An isoleucine sits directly beside an arginine in one helix of lysozyme from Chironomini, putting a greasy side chain next to a charged one. This lysozyme is the target for a 91-residue minibinder. All structures and binding outcomes here are computed predictions, with no experimental measurements behind them.

The target sequence: MAFLKFFVLTILINCVNSEFYLSNLNATCLRCLCEGLTNCDVTRGCIDEYCGPFYISRIYWADAGKIVFNEDNPNRENAFSDCARDYQCSTRIVTNHMIKYAKDCNNDQVVDCLDYAAIHLNGFINCHIDLETLSYGKDFLDRFRKCKLY

The starting binder: MLSREELREILRELFREMMPGISDEQLEKIVDALLSIPEFLDPDSDDDQADALKKLVGQIKQYLGGVELSEEEKEELARRFREAVRKRRAQ

A model of the two together, with the target as the first chain:
């Protein structure tokens, strides 16, 4: 997939993969990500300042570009929490975050759903840190691995 | 009110002191994200600004990953922030 984008235009060089196309961040991956995070609990609201099925903080949302519902206002008091608590809106937050930061965290030459999970949980700079070594990472992986990415 | 650049200088100093392993790239990303949040930039008071910082800094693990401040460290960060603001206002 990455090589196809490179080939198609010639002028779409190495920056294409990180700026225009997110391989393997599909509906199944997003569902598995939220399963690992919260069991995709769309009813959880905001707990300890983390909101919705994707466990999104206000800093994460702001850095992802302050995504809100269509015609909403990012400065409205509940704009963040309303979007983060909604499955479809919150997948836009996660997707925009990954557009900025996707990379091959485990050096297997593929950006895959485990890479997106590591970026989501550990940030893009530290996404090489093995989730198995972290207590919250183990909890996430217990649920994430039961989800079929296939 | 302190300028955006004065706030940036305060935040850089505090995060370097409190998280000595932080990279320059991580530091600037956190500072940029904080400075984009209205509750921090336009608070009702300096105490509200420090309280906003404490709350927002508790959320940085999802952004930085693996880095987690204890409640004591968050309180100390807020305390040092209040002092840095107070000093700048006294000048």
């Amino acid at each position: 997939m990455a090589f196809l984008k490179f080939f198609v235009l010639t002028i779409l060089i190495n920056c294409v993969n990180s700026e225009f196309y997110l391989s393997n961040l599909n509906a199944t991956c997003l569902r598995c990500l939220c399963e690992g995070l919260t069991n995709c609990d769309v009813t959880r609201g905001c707990i300890d300042e983390y909101c919705g099925p994707f466990y999104i903080s206000r800093i994460y949302w702001a850095d992802a570009g302050k995504i809100v519902f269509n015609e909403d206002n990012p400065n409205r008091e509940n704009a963040f929490s309303d979007c983060a608590r909604d499955y479809q809106c919150s997948t836009r937050i996660v997707t925009n975050h990954m557009i900025k930061y996707a990379k091959d965290c485990n050096n297997d030459q593929v950006v895959d759903c485990l890479d997106y999970a590591a970026i989501h949980l550990n940030g893009f700079i530290n996404c090489h840190i093995d989730l198995e070594t972290l207590s919250y990472g183990k909890d996430f992986l217990d649920r994430f691995r039961k989800c079929k990415l296939y | 009110m302190l300028s955006r650049e004065e706030l940036r200088e305060i935040l850089r100093e505090l995060f370097r002191e409190m998280m000595p392993g932080i990279s320059d790239e991580q530091l600037e990303k956190i500072v940029d994200a904080l400075l984009s949040i209205p509750e921090f930039l336009d608070p009702d008071s300096d105490d509200d600004q420090a309280d906003a910082l404490k709350k927002l800094v508790g959320q940085i693990k999802q952004y930085l990953g693996g880095v987690e401040l204890s409640e004591e460290e968050k309180e100390e960060l807020a305390r040092r922030f209040r002092e840095a603001v107070r000093k700048r206002r006294a000048q």

Each mutant is made from the best binder so far, called the baseline, and compared with it. The first baseline is the starting binder, which has no reliable predicted position on the target.

## Positions 25, 37 and 58

The first mutant changes Glu25 to Lys in helix 2, Ile37 to Gln in the following loop and Gly58 to Phe in helix 3. For predicted binding, is it an upgrade or a downgrade? A downgrade. Neither design docks convincingly, so no contacts explain the difference.

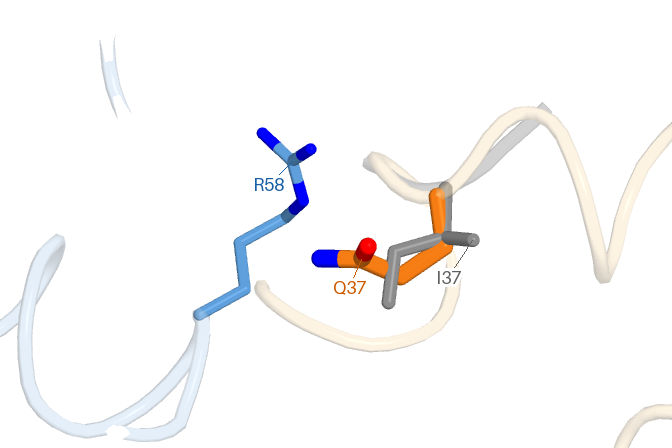
Ile37 to Gln near target Arg58, with the old binder laid onto the new pose, the old side chain gray, the new one orange and target residues blue. Only one of the repeated predictions is pictured each time, with dashes for its possible hydrogen bonds; a bond that most other predictions lack is treated as absent in the text.

## Position 64

Is Leu64 to Pro, in the loop after helix 3, likely to harm binding? Yes, it is predicted to be harmful. The binder's placement stays uncertain, so proline's restriction of the backbone is only a possible cause.

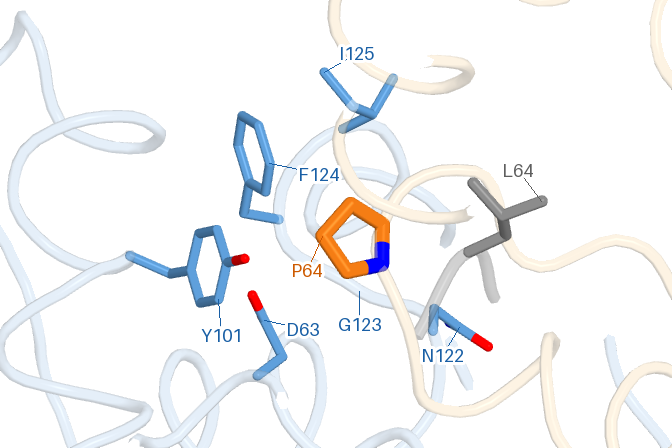
Leu64 to Pro, with target Asn122, Gly123, Phe124 and Ile125.

## Positions 26, 37 and 59

Does combining Gln26 to Phe in helix 2, Ile37 to Asn in the loop and Gln59 to Val in helix 3 outperform the baseline? No, it is predicted to underperform. Without a dependable pose, the cause is unclear.

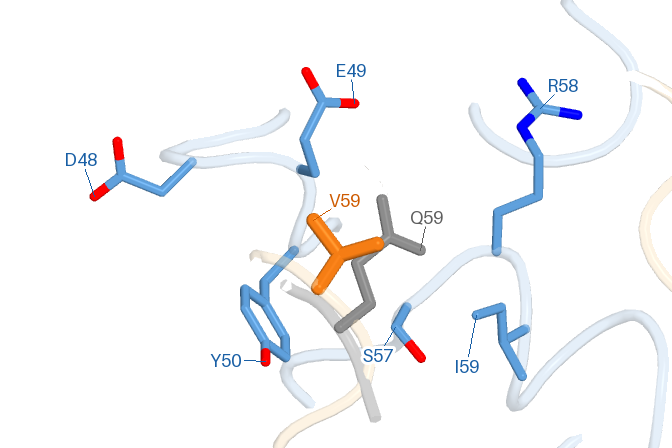
Gln59 to Val, with target Glu49, Tyr50, Ser57, Arg58 and Ile59.

## Positions 33 and 37

Is Ala33 to Gly in helix 2, paired with Ile37 to Lys, a step up or down for modelled binding? A step down, again with no settled pose. Glycine may loosen the helix, but its effect cannot be separated from the lysine's.

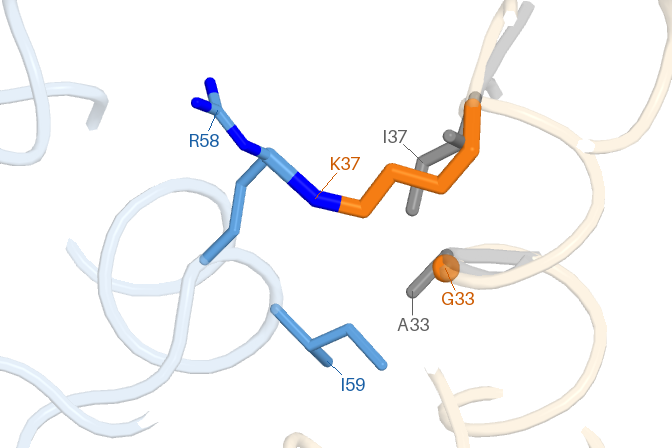
Ile37 to Lys and Ala33 to Gly near target Arg58 and Ile59, with the old binder laid onto the new pose.

## Position 39

Glu39 to Arg reverses a charge in the loop after helix 2. Is that likely to hurt binding? Yes, the prediction worsens. The acid seems preferable here, although neither design is placed well enough to show why.

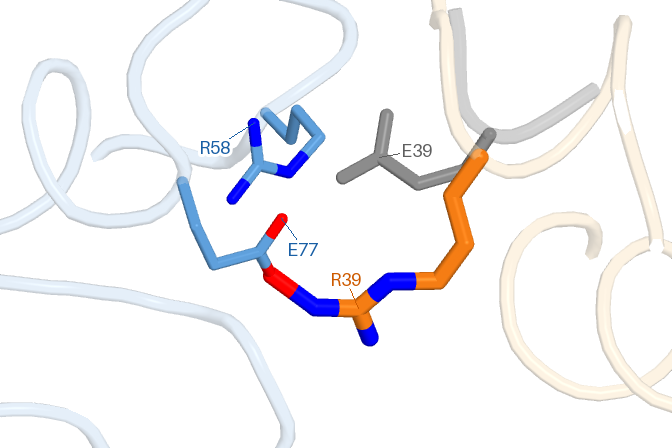
Glu39 to Arg, with target Arg58 and Glu77.

## Positions 34, 61 and 66

Can Leu34 to Phe in helix 2, Lys61 to Glu in helix 3 and Gly66 to Glu in the next loop together beat the baseline? No, predicted binding falls short of it. There is still no trustworthy interface to interpret.

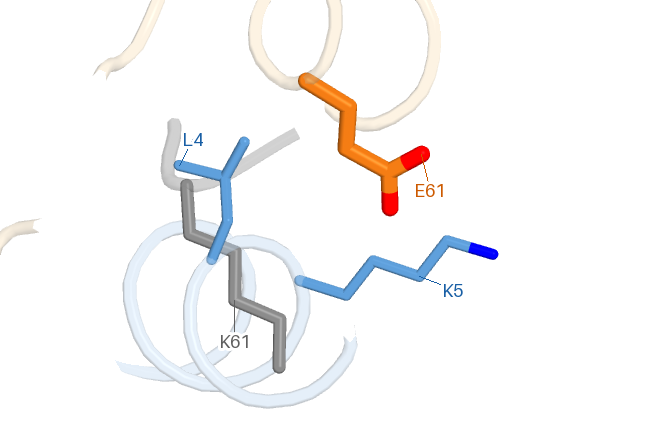
Lys61 to Glu near target Leu4 and Lys5, with the old binder laid onto the new pose.

## Positions 25, 36 and 63

Glu25 to Arg and Ser36 to Glu alter helix 2, while Tyr63 to Phe removes a hydroxyl from helix 3. Is this an upgrade or a downgrade in predicted binding? An upgrade, and all three mutations enter the baseline.

An interface now emerges. Arg25 rests against target Phe124 and Ile125, and Phe63 against target Ile59 and Asp63. Glu36 meets target Lys66 through packing, a salt bridge and a backbone hydrogen bond. Charge pairing and the covering of greasy surface plausibly both help, but no single mutation can take the credit.

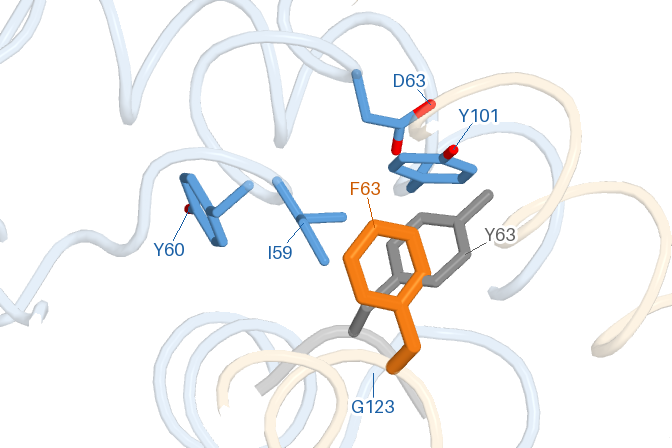
Tyr63 to Phe, with target Ile59, Tyr60, Asp63 and Tyr101.

## Positions 39, 58 and 63

The binder's Glu39 forms a salt bridge with target Arg58, Gly58 grazes target Tyr50, and Phe63 contacts target Ile59 and Asp63. Is changing Glu39 to Gln, Gly58 to Glu and Phe63 to Leu likely to harm binding? Yes, the predicted loss is large, and the pose becomes unreliable. The missing charge, crowding at the former glycine and the lost ring could each contribute.

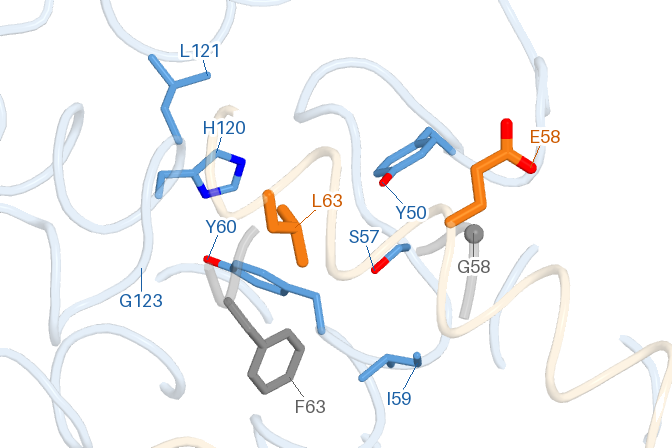
Phe63 to Leu and Gly58 to Glu, laid onto the earlier pose near target Tyr50, Ser57, Ile59 and Tyr60.

## Positions 29 and 63

In helix 2, Lys29 lies against target Tyr101 and Phe124, close to the like charge of target Lys100. Phe63 touches target Ile59 and Asp63. Does Lys29 to Ile with Phe63 to His outperform the baseline? Yes, by a wide predicted margin, and both are kept.

Ile29 retains the aromatic contacts without the likely repulsion. His63 packs against target Ile59 and Tyr60 and hydrogen bonds to target Asp63, which phenylalanine's ring cannot do. Either mutation could drive the gain. Other contacts shift too: target Ile59 gains the binder's Leu34 as a neighbour and loses its Ile37.

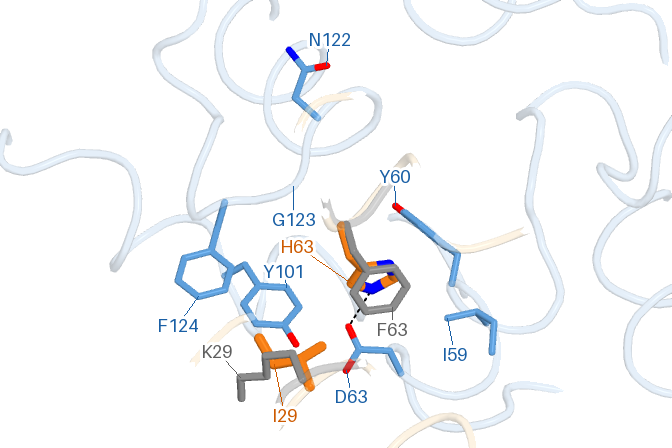
Phe63 to His and Lys29 to Ile, with target Ile59, Tyr60, Asp63, Tyr101 and Phe124.

## Positions 39 and 59

Glu39 pairs with target Arg58, while Gln59 touches target Glu49, Ser57 and Ile59 and hydrogen bonds to that arginine's backbone. Are Glu39 to Arg and Gln59 to Arg together expected to weaken binding? Yes, severely, and no clear pose survives. Two added positive charges may repel target Arg58, and the longer side chain at binder position 59 may not fit.

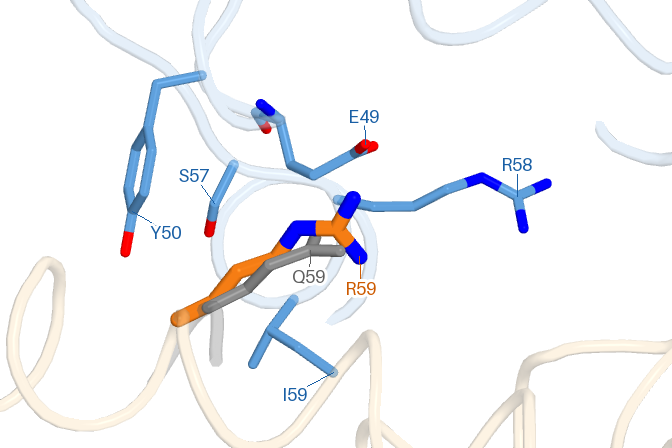
Gln59 to Arg, laid onto the earlier pose near target Glu49, Ser57, Arg58 and Ile59.

## Positions 26, 29 and 65

Gln26 contacts target Ile125 and Asn126, and Ile29 covers target Tyr101 and Phe124. The backbone of Gly65, in a loop, hydrogen bonds to target Asn122, Asn126 and Tyr136. Do Gln26 to Asn, Ile29 to Asp and Gly65 to His improve on the baseline? No, predicted binding is far poorer and the placement doubtful. An acid against aromatic rings and bulk in a closely held loop are both plausible causes.

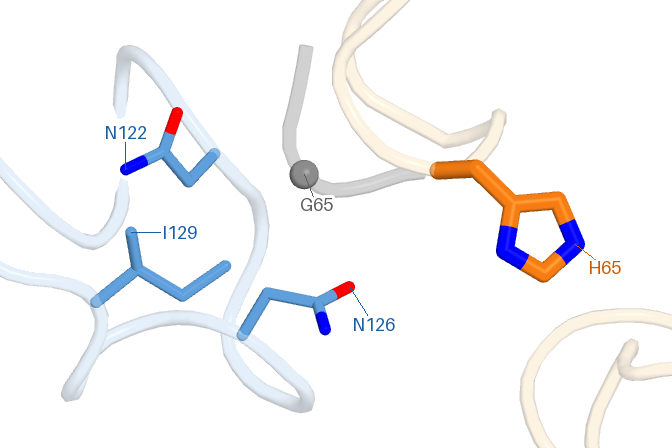
Gly65 to His, laid onto the earlier pose near target Asn122, Asn126 and Ile129.

## Positions 55 and 65

Lys55 in helix 3 forms a salt bridge with target Glu49, and Gly65 bonds to the target through its backbone. Is Lys55 to Glu with Gly65 to Val an upgrade or a downgrade? A steep predicted downgrade, without a credible pose. The new acid may repel target Glu49, while branched valine may distort the loop.

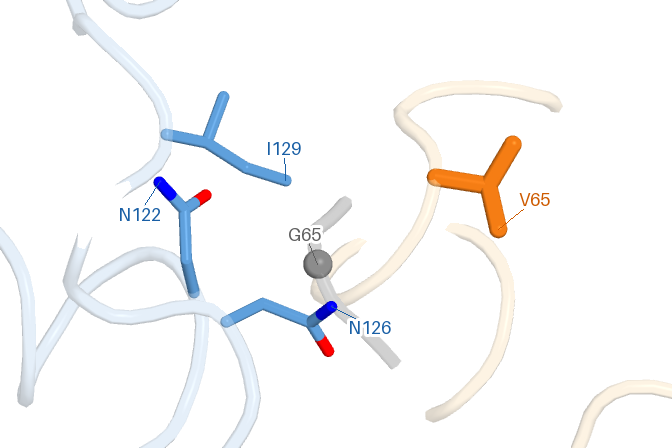
Gly65 to Val, laid onto the earlier pose near target Asn122, Asn126 and Ile129.

## Positions 29 and 62

Ile29 sits on target Tyr101 and Phe124. Gln62 in helix 3 touches target Tyr60 and hydrogen bonds to the target backbone at Tyr55, His120 and Gly123. Is Ile29 to Glu with Gln62 to Tyr likely to be harmful? Yes, modelled binding falls sharply and docking becomes uncertain. An acid again faces aromatic rings, and tyrosine probably cannot reproduce the bonds of glutamine's amide.

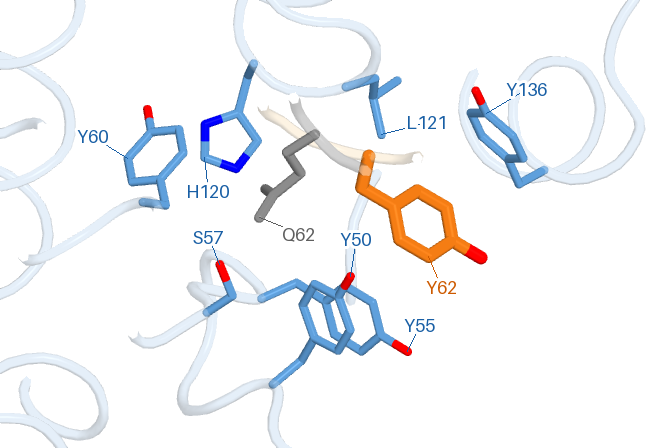
Gln62 to Tyr, with target Tyr50, Tyr55, Tyr60 and His120.

## Positions 59 and 61

Gln59 lies against target Glu49, Ser57 and Ile59, while Lys61 runs along target Tyr50 and Tyr55, hydrogen bonding to the latter. Does Gln59 to Met with Lys61 to Met outperform the baseline? No, it is predicted to do much worse, with no definite pose. Losing the lysine's hydrogen bond may matter, as may a poor fit for Met59.

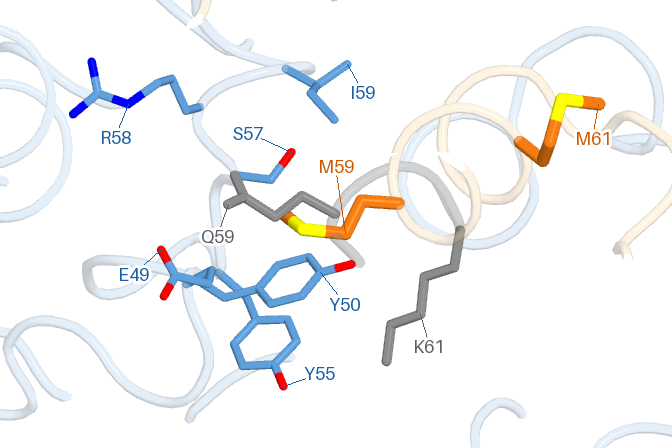
Gln59 to Met and Lys61 to Met, with target Glu49, Tyr50, Tyr55 and Ser57.

## Position 64 again

Leu64 only brushes target Asn122 and Asn126. Does Leu64 to Val move predicted binding up or down? Down. Val64 touches target Phe124 and makes a backbone hydrogen bond with target Ile125, but contacts shift elsewhere, and Glu36 no longer packs against target Lys66. Valine, like proline, restricts the backbone more than leucine does, so loop shape may matter more than local contacts.

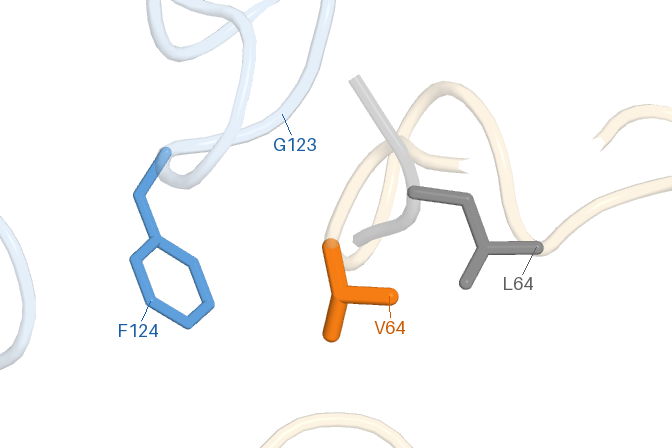
Leu64 to Val near target Gly123 and Phe124, with the old binder laid onto the new pose.

## Positions 33, 37 and 55

Ala33 touches target Asp63, Ile37 leans on target Arg58, and Lys55 pairs with target Glu49. Are Ala33 to Ser, Ile37 to Val and Lys55 to Pro expected to damage binding? Yes, heavily, and the binder can no longer be placed reliably. Proline may disrupt helix 3, though the other two mutations could also weaken packing.

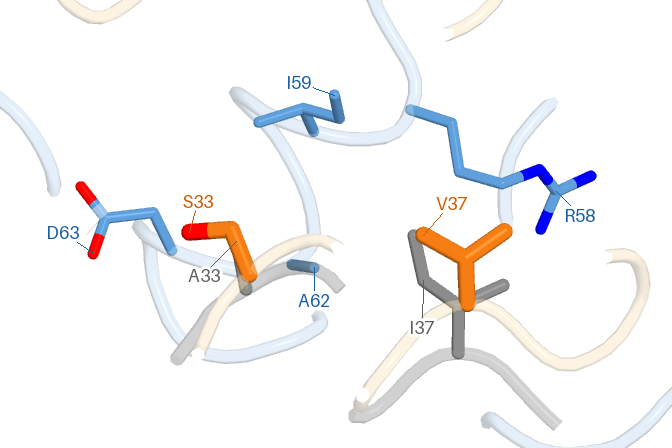
Ile37 to Val and Ala33 to Ser, with target Arg58, Ile59, Ala62 and Asp63.

## Position 59

Gln59 contacts target Glu49, Ser57 and Ile59, and its side chain bonds to the backbone of target Arg58. Does Gln59 to Gly outperform the baseline? Yes, predicted binding is far better, and this mutant becomes the baseline.

Gly59 keeps only a backbone hydrogen bond to target Ser57. Ile37 regains target Ile59, and both Glu39 and Leu56 settle against target Arg58. In exchange, Lys55 loses its salt bridge, and Leu56 and Ile60 leave target Ile59. Removing the side chain probably relieves crowding and lets the binder seat better.

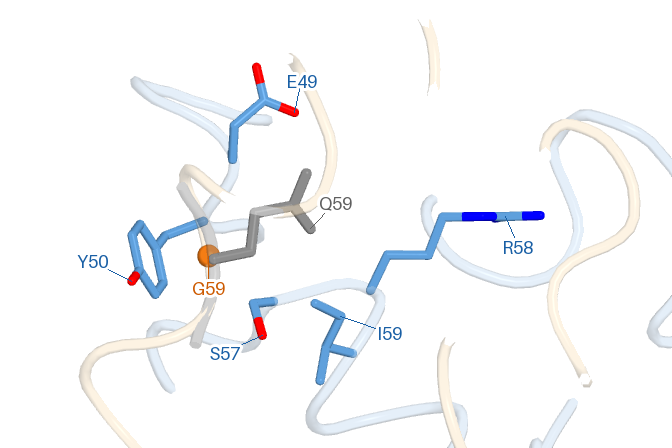
Gln59 to Gly, with target Glu49, Tyr50, Ser57, Arg58 and Ile59.

## Positions 33 and 34

Ala33 and Leu34 both touch target Ile59, and Ala33 also meets target Asp63. Is Ala33 to Lys with Leu34 to Gln an upgrade or a downgrade? A large predicted downgrade, leaving the pose unresolved. Long polar side chains probably make a poor cover for the target's isoleucine.

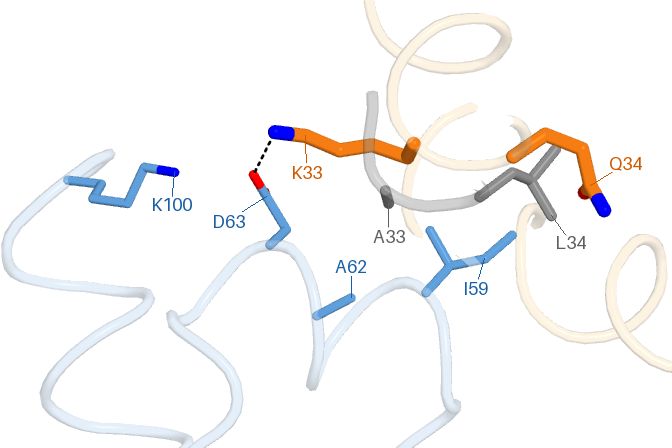
Ala33 to Lys and Leu34 to Gln, with target Ile59, Ala62, Asp63 and Lys100.

## What does this target want?

The best design is the Gln59 to Gly mutant, which also carries Glu25 to Arg, Lys29 to Ile, Ser36 to Glu and Tyr63 to His. It has a confidently modelled interface and is predicted to bind far better than the start.

Its sequence: MLSREELREILRELFREMMPGISDRQLEIIVDALLEIPEFLDPDSDDDQADALKKLVGGIKQHLGGVELSEEEKEELARRFREAVRKRRAQ

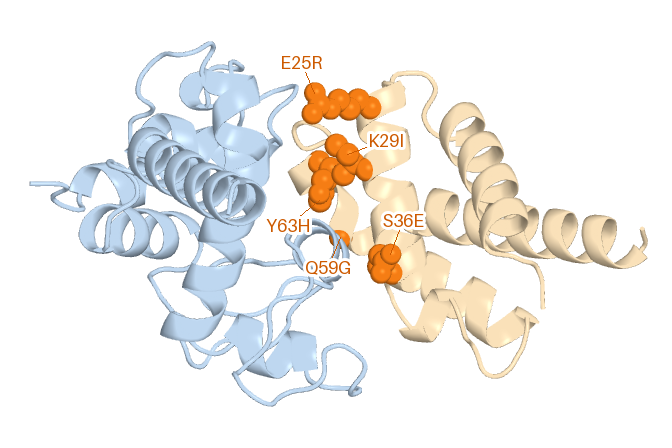
The final complex, with the target pale blue, the binder pale orange and side chains that differ from the start as orange spheres.

The predictions favor nonpolar cover for two target patches. The binder's Ala33, Leu34 and Ile37 surround target Ile59, while its Ile29 lies on target Tyr101 and Phe124. Complementary charges accompany them: Arg25 with target Asp104, Glu36 with target Lys66, and Glu39 with target Arg58.

In helix 3, they favor side chains that both pack and hydrogen bond: Lys61 bonds to target Tyr55, Gln62 to target His120 and nearby backbone, and His63 to target Asp63. Glycine appears to suit binder positions 58, 59 and 65, where the backbone makes the contact, although only position 59 is tested alone.

The predictions argue against bulk at those glycines, and against proline or valine at binder position 64 and arginine at 39. On the weaker evidence of combined mutations, they also disfavor charge at 29, polar side chains at 33, 34 and 37, and proline in helix 3.